A tryptophan set between two prolines in a loop is the most distinctive residue of this site, which also takes in helical surface and neighbouring strands. The target is a START domain-containing protein from Prosthecochloris, and the binder is a nanobody.

Target sequence: MTEAQGSGDAGHELHLFDDIQWDFRVEHKDIRVYSAPLEESGLLGFRGVVSFQADLKKLVGLFHDTDSYHRWVHQLSSMKLLERGEGLRYVMQQVINAPWPLPPREMIVRTSLAEAGEDAIAVFMISDPDFLPRDTRYCRVERTFGKWVFEPLENRSIRITFMMFVDPGPDIPASIANTAMFEVPFYSLQKLRRLAQDDSYQPAFPDEISRYLMIE

Starting nanobody: QVQLQESGGGLVQAGGSLRLSCAASGRTDSVNTMGWFRQAPGKEREFVAAINLIFGITNYADSVKGRFTISRDNAKNTVYLQMNSLKPEDTAVYYCAAGDGILSGGGIDYWGQGTQVTVSS

Modelled complex:
Amino acid sequence: MTEAQGSGDAGHELHLFDDIQWDFRVEHKDIRVYSAPLEESGLLGFRGVVSFQADLKKLVGLFHDTDSYHRWVHQLSSMKLLERGEGLRYVMQQVINAPWPLPPREMIVRTSLAEAGEDAIAVFMISDPDFLPRDTRYCRVERTFGKWVFEPLENRSIRITFMMFVDPGPDIPASIANTAMFEVPFYSLQKLRRLAQDDSYQPAFPDEISRYLMIE
Amino acid sequence: QVQLQESGGGLVQAGGSLRLSCAASGRTDSVNTMGWFRQAPGKEREFVAAINLIFGITNYADSVKGRFTISRDNAKNTVYLQMNSLKPEDTAVYYCAAGDGILSGGGIDYWGQGTQVTVSS
């Protein structure tokens, strides 16, 4: 369980997933999915990668537009913004469907945005399971962490990498957990791509983030 | 949207086998998981098996593990349920289901009309 979530850990977040030996699993519709075992749990982490022509400001706006997360975050049943700060420093309650008859999963996640090298940006997600009192309607996820990386490429393309680990709790069977390991990055990236390319969807861009991005 | 058509149901003696098929038509690229649920008279509908159409990963209810096998033919947009070592308690209407994610109650967008399976002792 991750306990160090203060400002002194900003450098640690930048290195999330840096030393992982990823195993390629599948490529479908230009989305590549990888997995890796975690040290002791037997649960898999996952990595999804996709590239397409996109507007980086629109992608940042998509993460800022928390009311629309249900349109692209896989199996999200509800979402509540608990705290809003600059730099996409949000605290969010996300409720994720679980297989019948298990109770829904509740993730309390803290996000932030940082530069991730020349021209690239990252959005981090780290569990903060003690931010709210426990609620017996849900199974609280104690440990999850994730990293989105947006790398501008030539020809106005952006490479998007999504890496995430979730411990969904002991009552989810391994076969269901394994299915979720492959489904989450694929469908979230697929839906994100569809939404990013939808000209009718125009999320606000938070102007304060321009200082962090140094983008045109 | 997506239409699901089951076939292969029928009457079989205990210990026998049946193979169910579910063909999907319409906007089949909008679904990523297909599977089977069943409902016996007077009971709630319950999960039987599911397969992710992209990765081929399968899930089974504990009551059918080792006896039932789900498989897919993506070229035909069809999934199959091979049911071996059938027992009288397997008697039910079997429904094909399709949707986004795991087919255990949280992501089912489409249902078939059902096919009857009756296992006599």

Nothing here is measured: the structures and the effects on binding are a prediction model's guesses, presumably sensible ones. Numbering runs sequentially along each chain, with no antibody scheme. Each mutant is built from the best nanobody so far, the incumbent, and compared with it.

At the start, the binder's CDR2 loop lays Ile54, Phe55 and Ile57 across a largely hydrophobic target patch that includes Val26, Phe182, Phe186 and Tyr187. Binder Asn32 and Asn52 hydrogen-bond to target Tyr187 and Glu183 respectively, while binder Asp100 forms a salt bridge with target Lys191.

## Positions 33 and 55

The pair p.Thr33Tyr and p.Phe55Val ranks worse and is dropped. Binder Thr33 only grazes target Glu183, whereas Phe55 rests against the target's Val26, Phe182 and Phe186. Valine may be too short to cover that patch, but the mutant cannot be placed reliably, and neither substitution is tested alone.

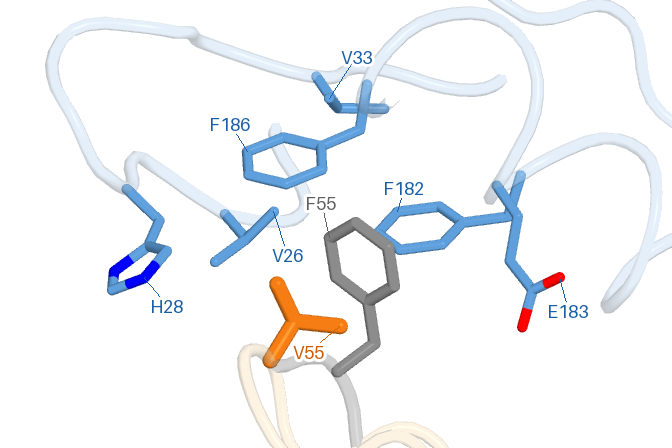
The p.Phe55Val site, with the old side chain in gray, the new one in orange, and target residues including Val26, Phe182 and Phe186 in blue. Only one of the repeated predictions is pictured each time, with dashes for its possible hydrogen bonds; the text follows the consensus of the predictions, so the two can differ.

## Positions 52, 59, 100 and 104

Combining p.Asn52Phe, p.Asn59Gly, p.Asp100Pro and p.Ser104Ile is predicted to be harmful, so the starting design stays. The new side chains cannot supply the hydrogen bond to target Glu183 or the salt bridge to target Lys191. That is a plausible cost, given how little binder Asn59 and Ser104 touch, but no dependable pose emerges to confirm it.

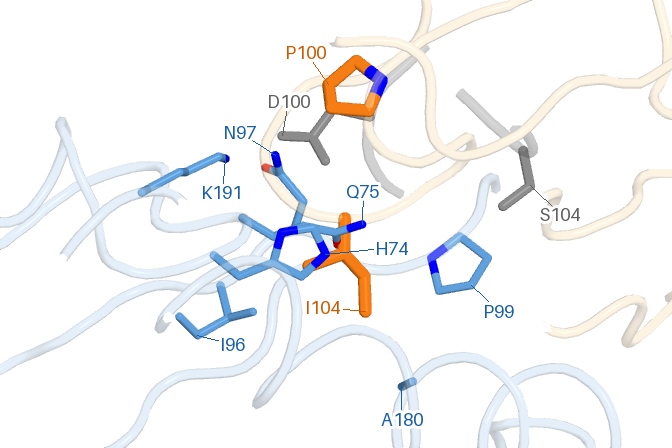
Substitutions p.Ser104Ile and p.Asp100Pro, laid onto the earlier design's pose, with target Asn97, Pro99 and Lys191.

## Position 105

With p.Gly105Arg, the nanobody is predicted to bind better and becomes the incumbent. The glycine in CDR3 has no lasting partner, while arginine lies against target Trp100, an aromatic surface well suited to its long, flat-tipped side chain. Binder Leu103 also gains a backbone-to-backbone hydrogen bond with that tryptophan, and binder Ile102 meets target Ala180. These gains seem to outweigh the loss of binder Asn32's hydrogen bond to target Tyr187.

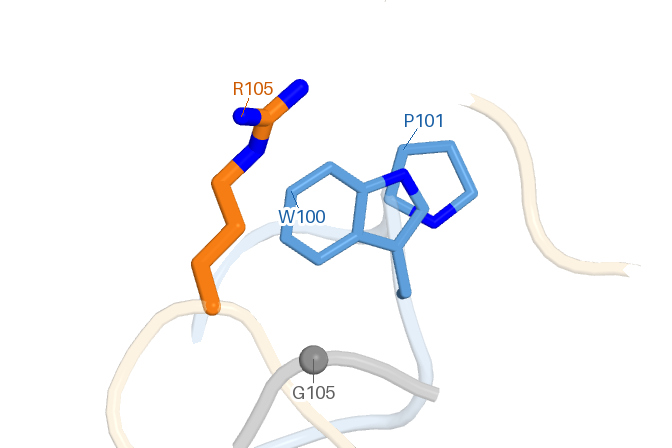
The p.Gly105Arg substitution beside target Trp100 and Pro101.

## Positions 56 and 57

Together, p.Gly56Pro and p.Ile57Leu are predicted to weaken binding, and the mutant is set aside. Neither glycine nor proline at 56 holds a contact here. Leucine keeps isoleucine's target partners, Thr179 and Phe182, and adds Glu183, so the contacts do not explain the decline.

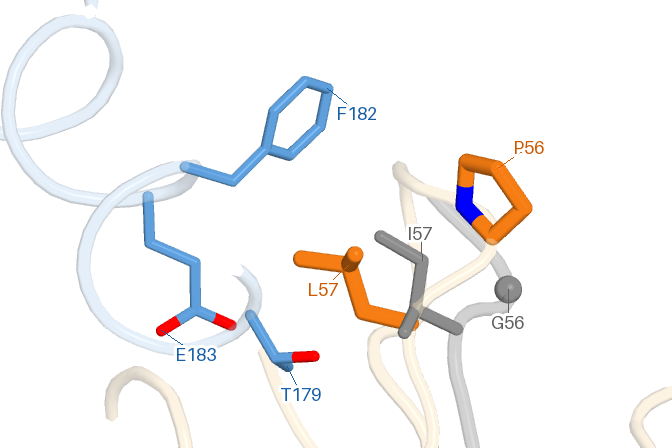
Substitutions p.Ile57Leu and p.Gly56Pro with target Thr179, Phe182 and Glu183.

## Positions 52, 55, 56 and 103

The mutant carrying p.Asn52Asp, p.Phe55Leu, p.Gly56Pro and p.Leu103Phe ranks better, and all four are carried forward. Binder Leu55 gives up target Val26 but keeps Phe182 and Phe186 and reaches Glu183 and Tyr187. Binder Pro56 now covers target Val26 and Phe182, so the two may share the hydrophobic patch more effectively.

Binder Asp52 keeps a hydrogen bond that the incumbent's asparagine makes to target Tyr187, but trades the one to Glu183 for a close approach of like charges. Binder Phe103 preserves the backbone bond to target Trp100. The gain belongs to the set, and not every member need help.

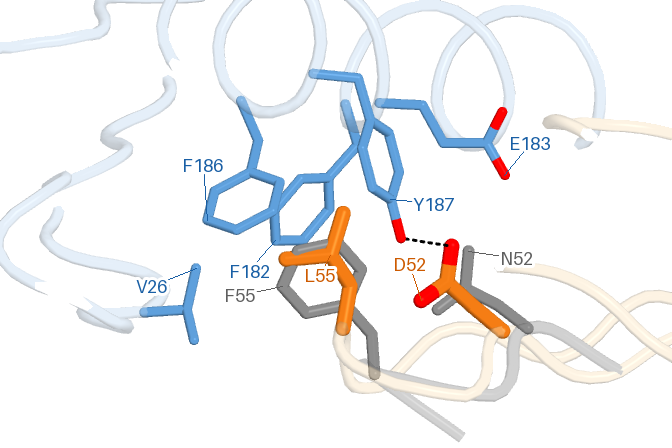
Substitutions p.Phe55Leu and p.Asn52Asp among target Val26, Phe182, Glu183, Phe186 and Tyr187.

## Positions 33 and 102

Adding p.Thr33Tyr and p.Ile102Phe is predicted to be advantageous, giving a new incumbent. Binder Ile102 touches target Pro99 and Ala180, with a backbone hydrogen bond to Glu183. Phenylalanine keeps these, spreads against target Gln75, Asn97, Ala98 and Glu183, and gains a backbone bond to Gln75 as binder Asp100 loses its own. Binder Leu55 also picks up target Val26.

Tyr33, like the threonine it replaces, only skims target Glu183. Better filling by the ring at 102 is thus a tempting explanation, though the pairing leaves it unproven.

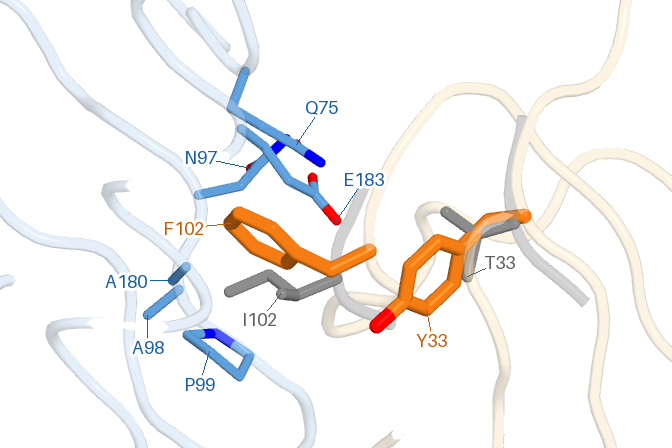
Substitutions p.Ile102Phe and p.Thr33Tyr with target Gln75, Asn97, Pro99 and Glu183.

## Position 32

On its own, p.Asn32Leu ranks far worse, so asparagine stays. Both side chains lean on target Tyr187, and the contacts offer no clear reason for so large a drop. Perhaps this spot needs a small polar amide.

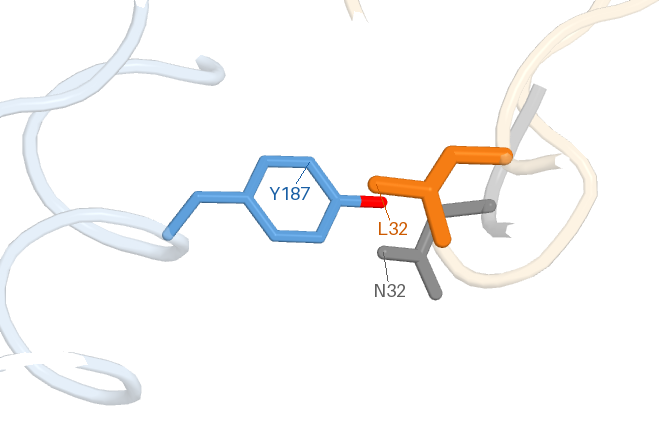
The p.Asn32Leu substitution next to target Tyr187.

## Position 105 again

The substitution p.Arg105Gln is predicted to be harmless, ranking about level, and the incumbent keeps arginine. In the current pose, arginine touches target Pro101 and hydrogen-bonds to its backbone. Glutamine does both and also contacts target Trp100, suggesting that reach and a hydrogen-bond donor matter more than positive charge.

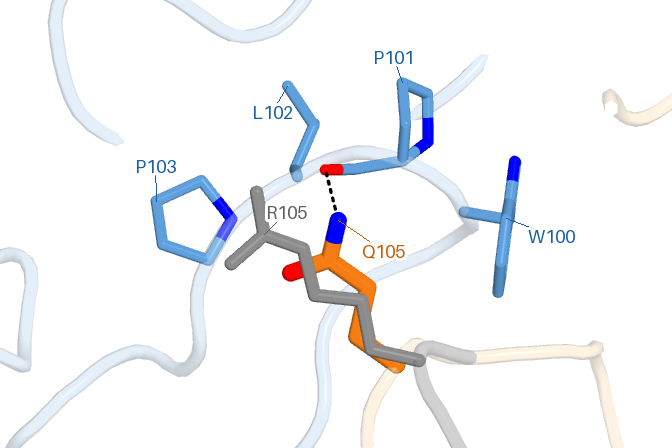
The p.Arg105Gln substitution along the target loop from Trp100 to Pro103.

## Position 100

Binding is predicted to weaken sharply with p.Asp100Trp, which is discarded. The salt bridge to target Lys191 disappears, and the new ring settles against target Tyr187. Nearby contacts shift too: binder Asn32 regains its hydrogen bond to that tyrosine, Asp52 stops pressing against it, and binder Ile108 replaces Phe47 against target Trp100. The added bulk apparently cannot make up for the charge pair.

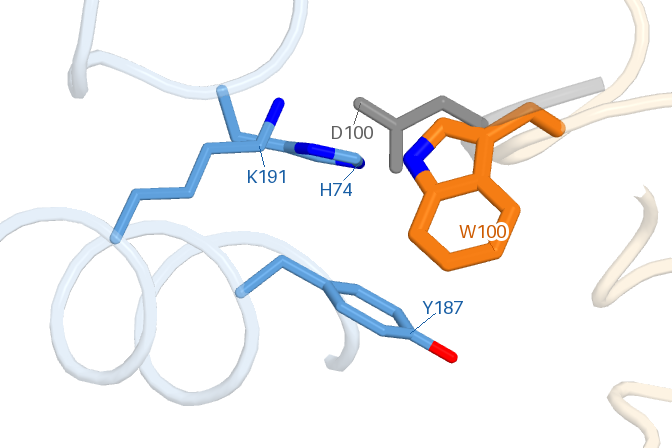
The p.Asp100Trp substitution with target His74, Tyr187 and Lys191.

## Positions 54, 55, 59 and 105

A mutant with p.Ile54Leu, p.Leu55Tyr, p.Asn59Asp and p.Arg105Asn is predicted to bind far worse, and none of these is kept. It has no trustworthy pose, leaving only the old contacts as clues. Binder Ile54 sits against target His28 and Phe186, Leu55 covers the adjoining patch, Asn59 brushes target Thr179, and Arg105 holds target Pro101. Tyrosine might crowd the patch, or asparagine fall short of the loop, but the blame cannot be divided.

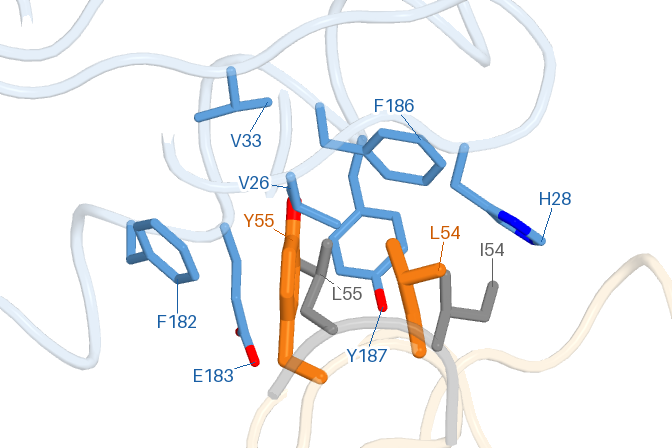
Substitutions p.Leu55Tyr and p.Ile54Leu with target Val26, His28, Phe186 and Tyr187.

## Position 33

The single change p.Tyr33Leu is predicted to be damaging, so tyrosine remains. Its glancing contact with target Glu183 vanishes with leucine. That seems too little to explain the result, and the ring may instead help support the binder's own loops.

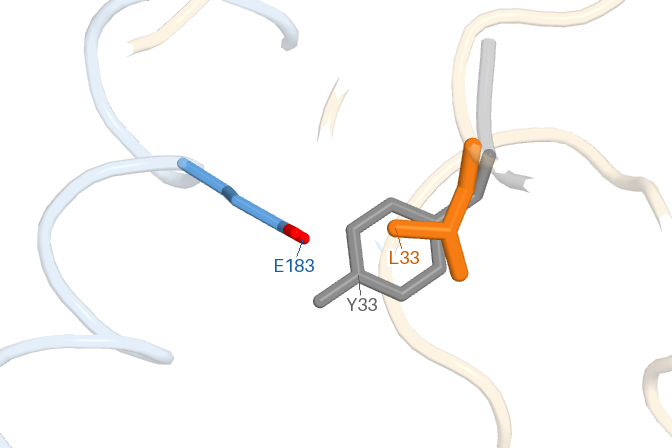
The p.Tyr33Leu substitution and target Glu183.

## Positions 30 and 102

Pairing p.Ser30Ile with p.Phe102Tyr is predicted to strengthen binding, and both join the incumbent. Position 30 has no consistent target contact before or after. Binder Tyr102 retains phenylalanine's contacts and adds a hydrogen bond to the backbone of target Asn97, although binder Arg105 loses its bond to target Pro101. The new hydroxyl is a plausible source of the gain, but an indirect effect of Ile30 cannot be excluded.

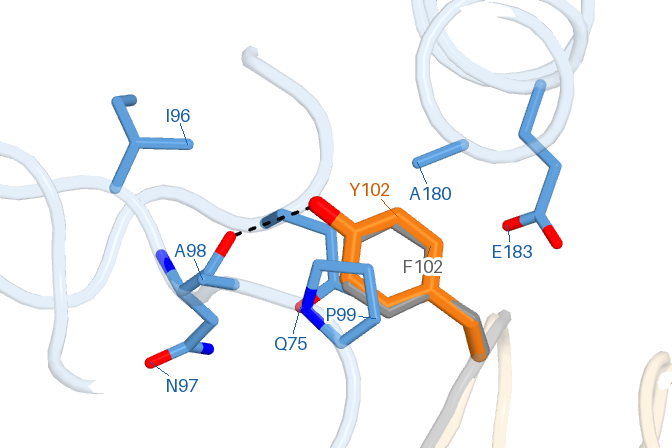
The p.Phe102Tyr substitution amid target Gln75, Asn97, Pro99, Ala180 and Glu183.

## Position 55

Restoring the original residue with p.Leu55Phe ranks far worse, and leucine is retained. Leucine fits against target Val26, Glu183, Phe186 and Tyr187, whereas the mutant has no reliable placement. Since phenylalanine is accommodated in the starting design, context probably matters: with Pro56 and the other changes in place, the ring may no longer have room.

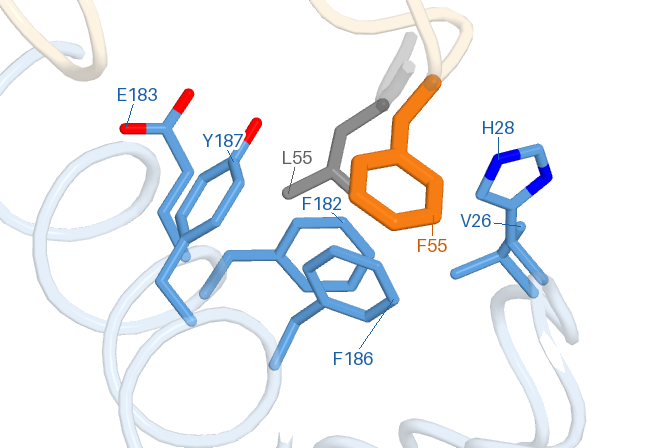
The p.Leu55Phe substitution with target Val26, Phe182, Phe186 and Tyr187.

## Position 101

Introducing p.Gly101Arg is predicted to be very harmful, leaving the incumbent unchanged. The glycine lies just within reach of target His74, Gln75 and Glu183, and the arginine mutant yields no convincing complex. A long side chain may not fit there, or CDR3 may need glycine's backbone freedom.

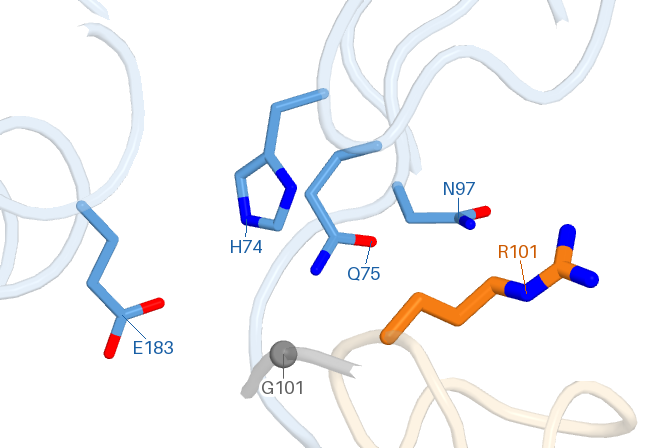
The p.Gly101Arg substitution with target His74, Gln75, Asn97 and Glu183.

## Position 104

With p.Ser104Val, the design ranks worse, so serine stays. Both residues contact target Asn97, and binder Pro56 even gains a contact with target Val26. The contacts leave the loss unexplained, though a small polar residue may better suit the neighbouring amide.

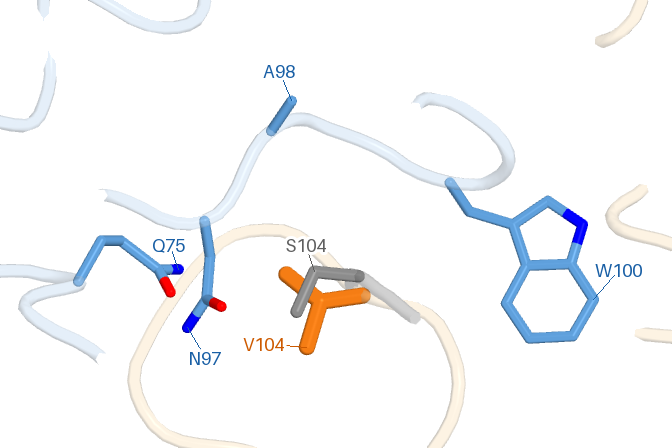
The p.Ser104Val substitution with target Gln75, Asn97, Ala98 and Trp100.

## What the target wants

The best design overall ranks far better than the start and has a confidently predicted interface. It carries p.Ser30Ile, p.Thr33Tyr, p.Asn52Asp, p.Phe55Leu, p.Gly56Pro, p.Ile102Tyr, p.Leu103Phe and p.Gly105Arg.

Final nanobody: QVQLQESGGGLVQAGGSLRLSCAASGRTDIVNYMGWFRQAPGKEREFVAAIDLILPITNYADSVKGRFTISRDNAKNTVYLQMNSLKPEDTAVYYCAAGDGYFSRGGIDYWGQGTQVTVSS

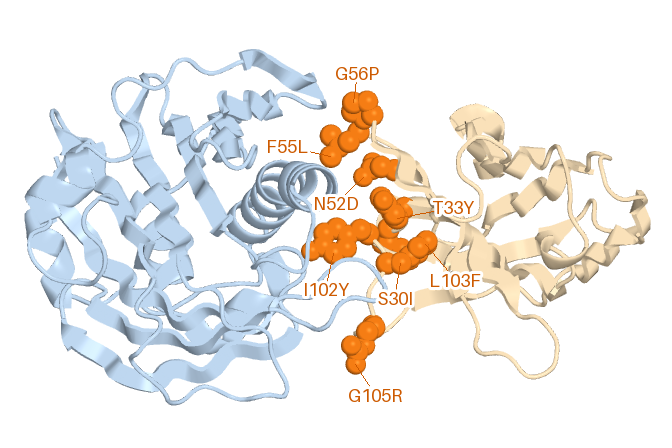
The whole final complex, with the target in pale blue, the binder in pale orange, and side chains that differ from the start as orange spheres.

The predictions favor aliphatic CDR2 residues, Ile54, Leu55, Pro56 and Ile57, over the target's patch around Val26, Phe182 and Phe186. In CDR3 they favor an acid at 100 facing target Lys191 and, as far as paired substitutions can show, an aromatic ring at 102, preferably a tyrosine that bonds to the backbone of target Asn97. Target Trp100 is held by the binder's framework residues Phe37 and Phe47, along with Ile108, the backbone of 103, and a long polar side chain at 105, either arginine or glutamine.

The same predictions favor keeping the binder's Asn32, Tyr33, Gly101 and Ser104, modest as their contacts look. They argue against a ring at 55 in the remodelled CDR2, arginine at 101, aliphatic replacements at 32, 33 or 104, and trading the salt bridge for hydrophobic bulk.